Mutating a minibinder against a Bacteroides KOW domain-containing protein

Target sequence: MDIKVNGKELHELTKEELFEANNEIKLAFEELKQKNMQRYNVGDRIRLVKGSEPSEGIIESIGSRTIVVNVSDNKMIVSPRMIEKIN

Starting binder, 81 residues: MSLFYEEVDELMIAGPEKDSDGNYVYRLYANGKYYKVRSKSKMKAAIVIALKYGVDFEDVLKASEYYPMFGKDEIDIDIDQ

Co-folded model of the target and the binder:
Amino acid sequence: MDIKVNGKELHELTKEELFEANNEIKLAFEELKQKNMQRYNVGDRIRLVKGSEPSEGIIESIGSRTIVVNVSDNKMIVSPRMIEKIN
Amino acid sequence: MSLFYEEVDELMIAGPEKDSDGNYVYRLYANGKYYKVRSKSKMKAAIVIALKYGVDFEDVLKASEYYPMFGKDEIDIDIDQ
């Protein structure tokens, strides 16, 4: 991967330019997380993408960064990447 | 003292379970690593986890003893030390 910031190689950046680039990256990640959160609603049927099968559950609540799911009467806290919709 | 907050893309939190020494133990999966976080105080463990991962404190307190994760090579963290 070839990455340039303001037309400069990474080693040519000032400390301030590196800090700003890092902040832009953080903002981009936050936007992606919010977009991923928008795909889910309370009551959605989901499957855990990691762990033992079967791991099907229901979304119980949706926070700012995480989702509380109920899997076989157990509450777990997951990020959106750890689940997928069944429907 | 930078914030203990850790930006994570993959996060799963379950627990607590009480161990034979009276610790409350949470099990976590965060960005490819498995953790076992323990304290004699359920409140202290829940606060540390909530601050580190940006999770609502009340949700951590209401989590239950369900461990759907394979817990090989867990990193053991004793927050009372």

The binder's first strand pairs with a target strand around I77 and S79. Nearby, the target offers hydrophobic side chains (V68, M76, V78, M82) and positive charges (K33, K50, R81). All structures here are computed, and each change in binding comes from how a structure prediction model rates the interface, not from experiment. Every step mutates the current lead, the best binder so far.

Step 1 changes D to N at position 9 and E to K at position 10. Both acids form salt bridges with target R81. Predicted affinity is much lower. The model cannot place the variant reliably, probably because one acid is neutralized and the other becomes a charge that repels arginine.

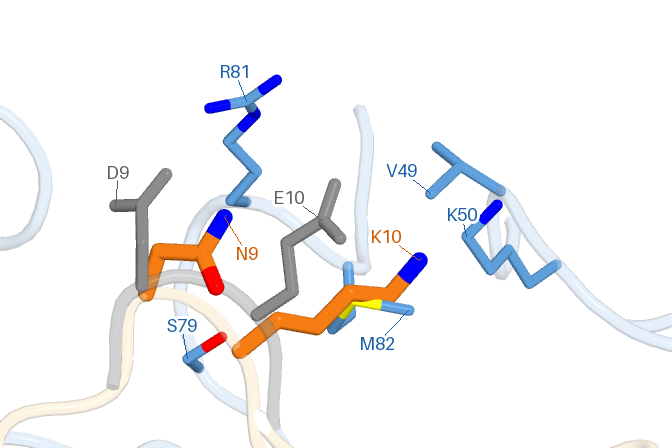
D to N at 9 and E to K at 10, overlaid on the lead's pose near target R81 and M82, with old side chains gray, new ones orange and target residues blue. Only one of the repeated predictions is pictured each time, with dashes for its possible hydrogen bonds; the description keeps to bonds found in a majority of the models.

Step 2 makes I to Y at position 13 and Y to L at position 66. I13 rests against target I77, and Y66 against target N74 and M76. The variant is a poorer predicted binder. Its placement is uncertain; tyrosine may crowd the strand pairing, or leucine may cover too little surface.

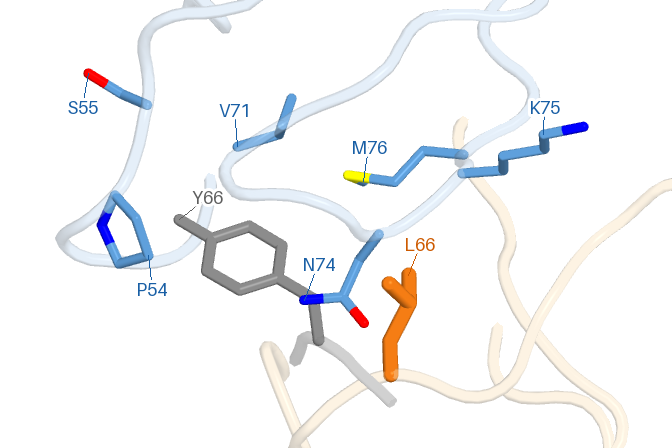
Y to L at 66, with target V71, N74 and M76.

Step 3 combines E to Y at position 7, I to V at position 13 and P to G at position 68. E7 bridges to target K33 but sits near target E30, I13 contacts target I77, and P68 grazes target S52. This is expected to be a stronger binder and becomes the lead. Y7 lies against target F29 and K33, V13 keeps the I77 contact, and G68 has no consistent partner. Replacing acid-to-acid repulsion with an aromatic contact plausibly helps, though no mutation is tested alone.

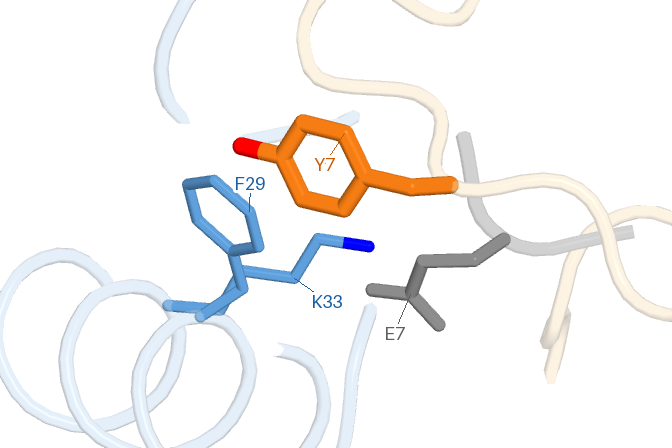
E to Y at 7, with target F29 and K33.

Step 4 tries L to Q at position 11 and Y to K at position 29. L11 hydrogen bonds through its backbone to target S79, while Y29 leans on target K50 and M82. The pair is expected to hurt badly. No dependable complex emerges. Lysine would put like charges together, and glutamine may support the strand less well.

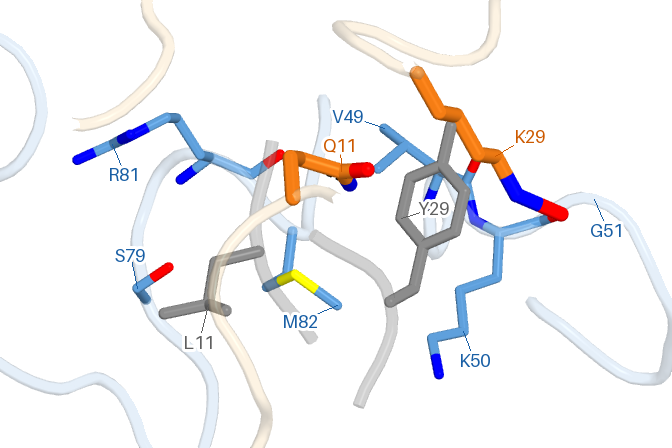
L to Q at 11 and Y to K at 29, with target K50, S79 and M82.

Step 5 introduces K to R at position 62, S to Q at position 64 and Y to F at position 67. K62 and S64 only brush target K75, and Y67 has no regular contact. Predicted affinity is about unchanged, so the lead stays. Q64 contacts target N74 and hydrogen bonds to the backbone of target K75, but losses elsewhere, including binder Y7 against target F29, may offset this.

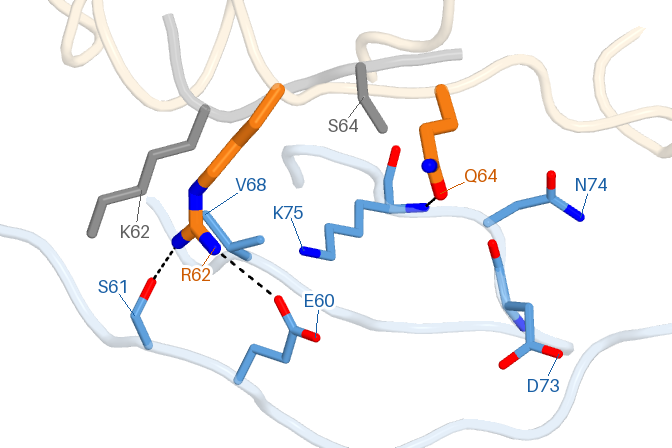
S to Q at 64 and K to R at 62, with target S61, N74 and K75.

Step 6 changes D to N at position 9, D to T at position 56 and Y to Q at position 66. D9 pairs with target R81, D56 hydrogen bonds to target S64 and R65, and Y66 skims target N74. The result is a far poorer predicted binder. Its pose is unresolved, and losing the charge at position 9 is again a suspect.

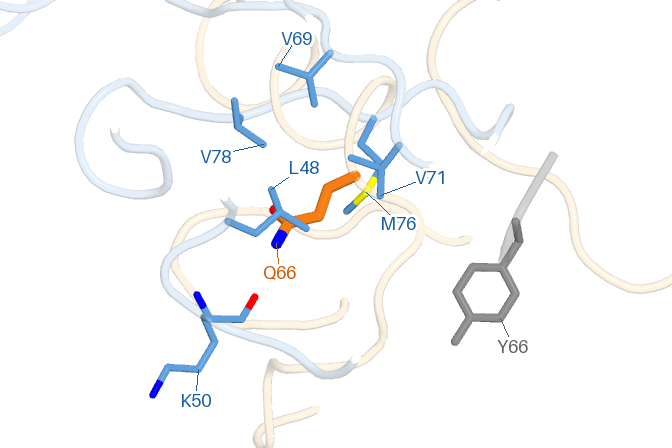
Y to Q at 66, overlaid on the lead's pose near target L48, V71 and M76.

Step 7 makes Y to S at position 5, Y to F at position 7 and G to I at position 54. Y5 touches target K26, Y7 meets target F29 and K33, and G54 lies just within reach of target R65. Predicted affinity drops sharply. Without a trustworthy pose the cause is unclear, though a bulky branched residue may strain the loop where glycine sat.

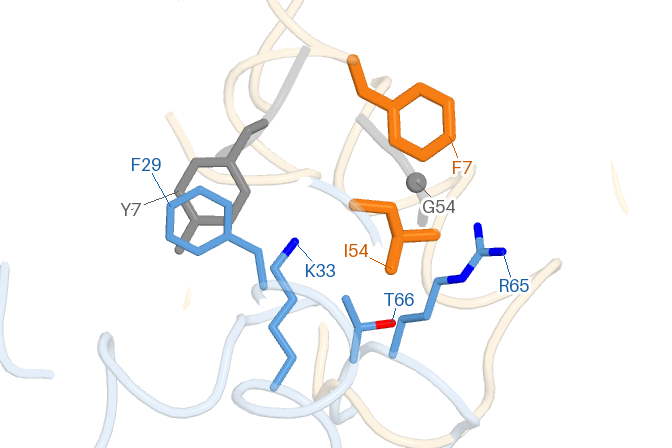
Y to F at 7 and G to I at 54, overlaid on the lead's pose near target F29, K33 and R65.

Step 8 pairs Y to F at position 7 with Y to E at position 29. These rings contact target F29 and K33, and target K50 and M82, respectively. A much weaker binder is expected. The model settles on no clear arrangement. Both charges have now fared poorly at position 29, suggesting that the ring matters, although each came with another mutation.

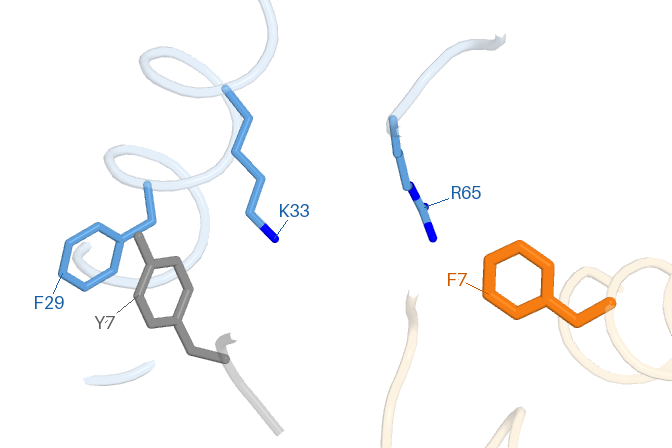
Y to F at 7, overlaid on the lead's pose near target F29, K33 and R65.

Step 9 tries K to R at position 52 and F to K at position 70. K52 has no lasting target contact, and F70 rests on target M76. Predicted affinity is higher, and both mutations carry forward. Neither new side chain holds onto the target, but binder Y66 now reaches target L48. The benefit may be indirect, through a resettled loop.

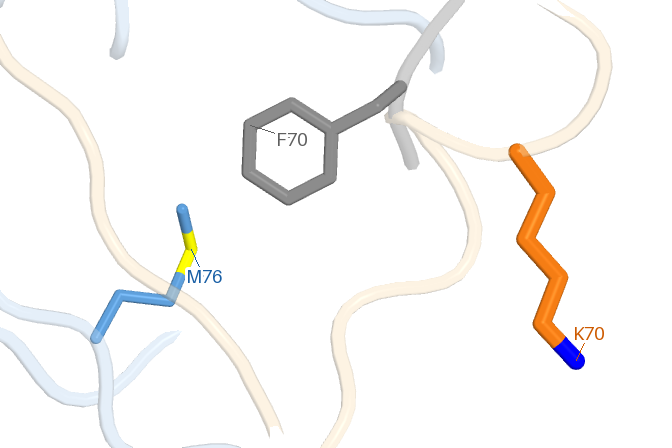
F to K at 70, with target M76.

Step 10 combines M to I at position 12, E to L at position 65 and G to N at position 68. M12 spans target K50, M76, V78 and M82, whereas E65 grazes target N74 and G68 grazes target G51 and S52. Together they are expected to hurt. The binder shifts, I12 keeps only target V78 and M82, and binder S64 loses its hydrogen bonds to target K75, though L65 gains contact with target D73 and N74. Isoleucine probably lacks methionine's flexible reach.

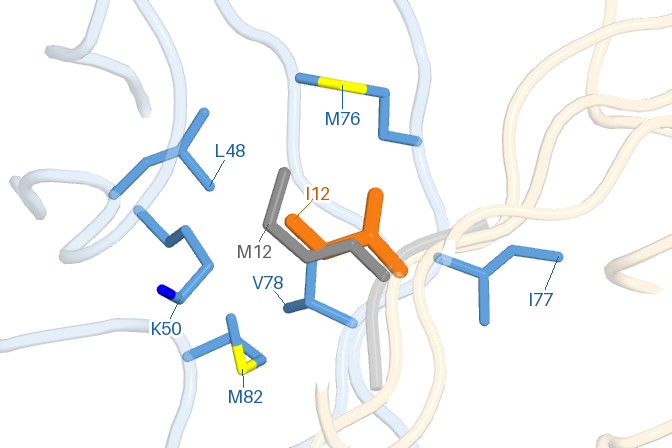
M to I at 12, with target K50, M76, V78 and M82.

Step 11 changes E to K at position 10, M to N at position 12 and D to N at position 56. E10 bridges to target R81, M12 covers the patch around target M76 and M82, and D56 lightly touches target G63 and S64. Predicted affinity is far lower. The docking becomes unreliable, plausibly because a charge is reversed and a polar group faces hydrophobic surface.

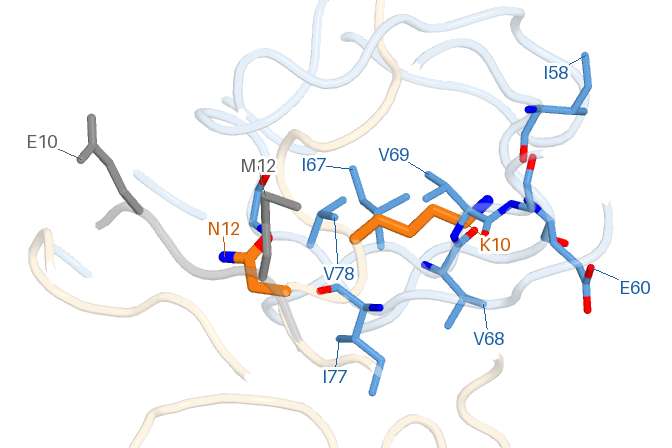
M to N at 12 and E to K at 10, overlaid on the lead's pose near target I77, V78 and S79.

Step 12 makes Y to H at position 7 and D to I at position 59. Y7 lies against target F29 and K33, and D59 against target V68 and I77. This variant is expected to be a weaker binder. H7 finds no stable partner, I59 keeps only target I77, and binder E10 loses its salt bridge to target R81. These losses seem to outweigh new contacts from binder V55 and A63.

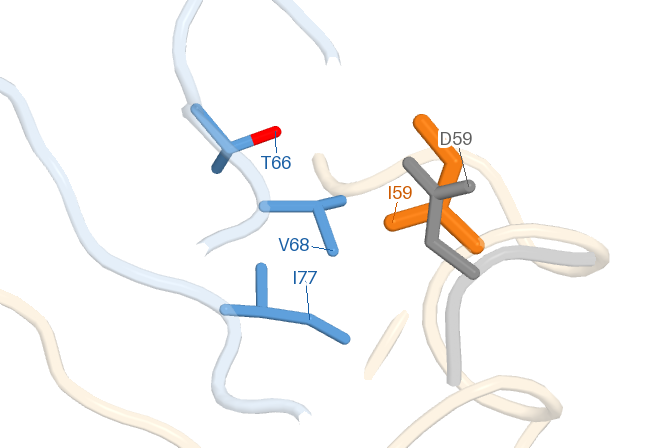
D to I at 59, with the old binder overlaid on the new pose near target T66, V68 and I77.

Step 13 introduces D to A at position 9, V to A at position 13 and V to K at position 60. D9 pairs with target R81, and both valines touch target I77. The set is expected to hurt severely. No pose is convincing, likely because a salt bridge and the hydrophobic cover over target I77 go at once.

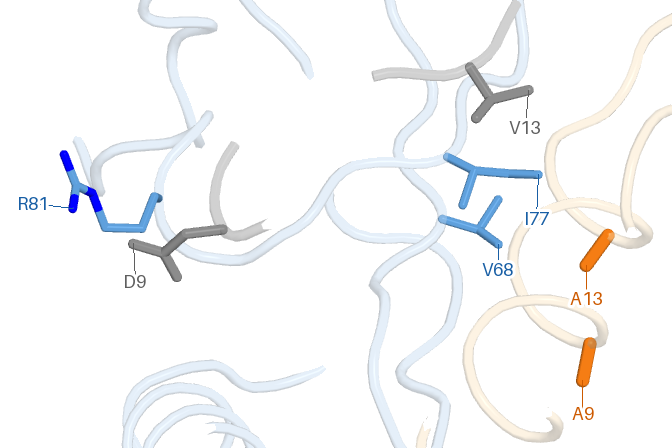
D to A at 9 and V to A at 13, overlaid on the lead's pose near target V68, I77 and R81.

Step 14 tests S to Q at position 64 alone. In this lead, S64 hydrogen bonds to the backbone of target K75. The variant is a better predicted binder and takes over as lead. Q64 keeps those bonds and adds contact with target N74, while binder Y66 reaches target V71. The longer polar side chain seems to suit this edge; in step 5, its companions or the different lead may have masked the gain.

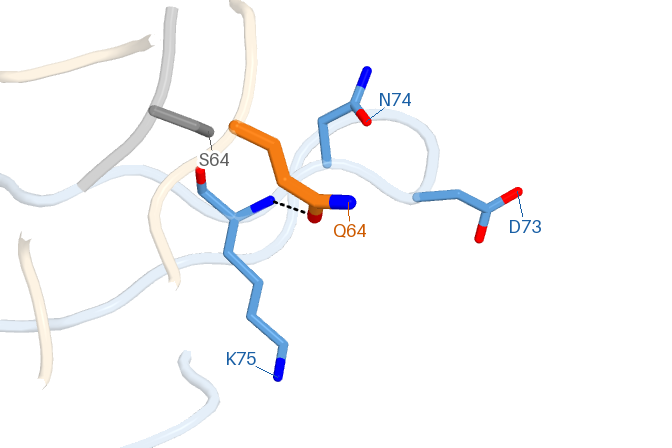
S to Q at 64, with target D73, N74 and K75.

Step 15 tries F to L at position 4 and G to T at position 54. F4 and G54 have only glancing contact with target N22 and R65, respectively. Predicted affinity falls steeply. The pose is uncertain, and such faint contacts explain little, but a branched residue has again replaced this loop glycine.

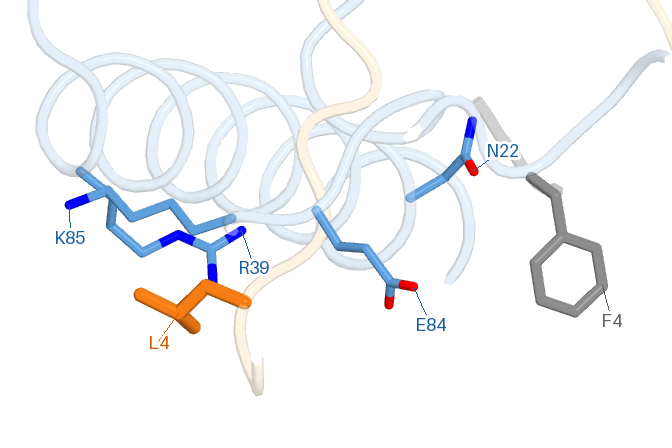
F to L at 4, overlaid on the lead's pose near target N22 and R39.

Step 16 changes only K to N at position 62, where the lysine just brushes target K75. The variant is expected to be a much weaker binder. It cannot be placed with confidence, and the contacts do not say why. Arginine appeared tolerated here, so asparagine may unsettle the binder's helix.

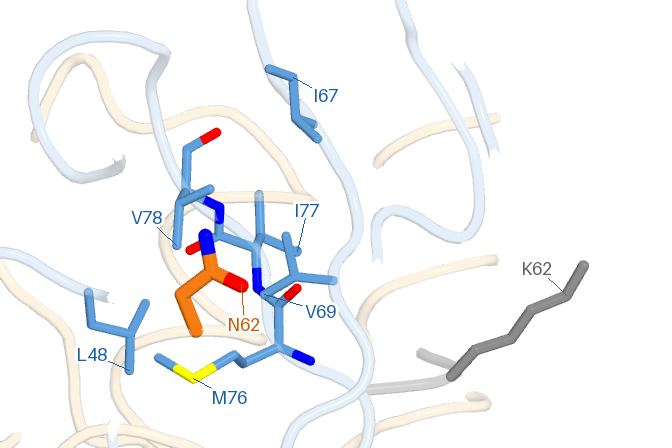
K to N at 62, overlaid on the lead's pose near target M76, I77 and V78.

Step 17 makes V to P at position 8 and V to I at position 13. V8 grazes target K33, and V13 pairs with target I77. The combination is expected to help and becomes the lead. P8 has no persistent contact, and I13 keeps both the backbone bond and the contact with target I77. Proline may stiffen the loop, or isoleucine may fill the space better.

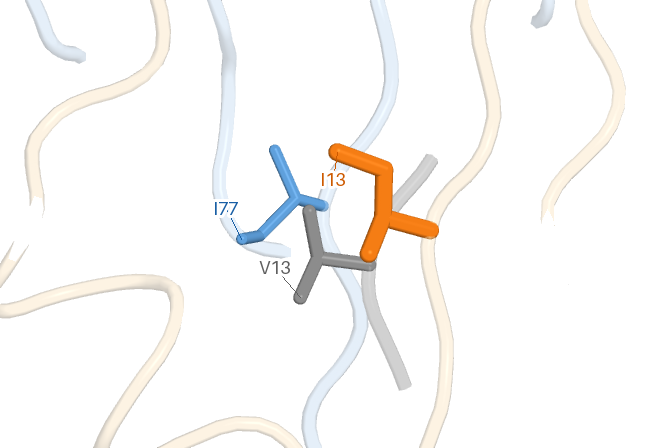
V to I at 13, with target I77.

This lead is the best design overall, with a confidently modelled interface and far higher predicted affinity than the start. It carries Y7, P8, R52, Q64, G68 and K70, with position 13 back to isoleucine.

Final sequence: MSLFYEYPDELMIAGPEKDSDGNYVYRLYANGKYYKVRSKSKMKAAIVIALRYGVDFEDVLKAQEYYGMKGKDEIDIDIDQ

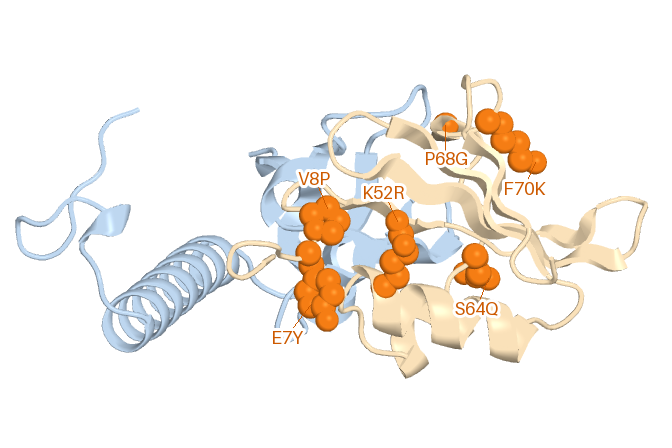
The final complex, with the target pale blue, the binder pale orange and side chains that differ from the start as orange spheres.

The predictions favor a binder whose L11 and I13 pair through their backbones with target S79 and I77, with acids at positions 9 and 10 facing target R81. They favor a long, flexible hydrophobic residue at 12 and tyrosine at 29 over target K50 and M82, and valine or isoleucine at 13 and valine at 60 against target I77. Glutamine at 64 suits target N74 and K75. In the final model, binder Y66 contacts target L48, P54, V71 and M76, and binder G68 bonds to the backbone of target S52. Tyrosine is also favored at 7, though it ends up against target R65, with binder E6 taking over target F29 and K33.

The predictions argue against removing or reversing the charges at 9 and 10, putting polar or charged residues at 12, 29 or 60, branching at 54, and asparagine at 62. Only that last warning rests on an isolated mutation; the others are inferred from combinations.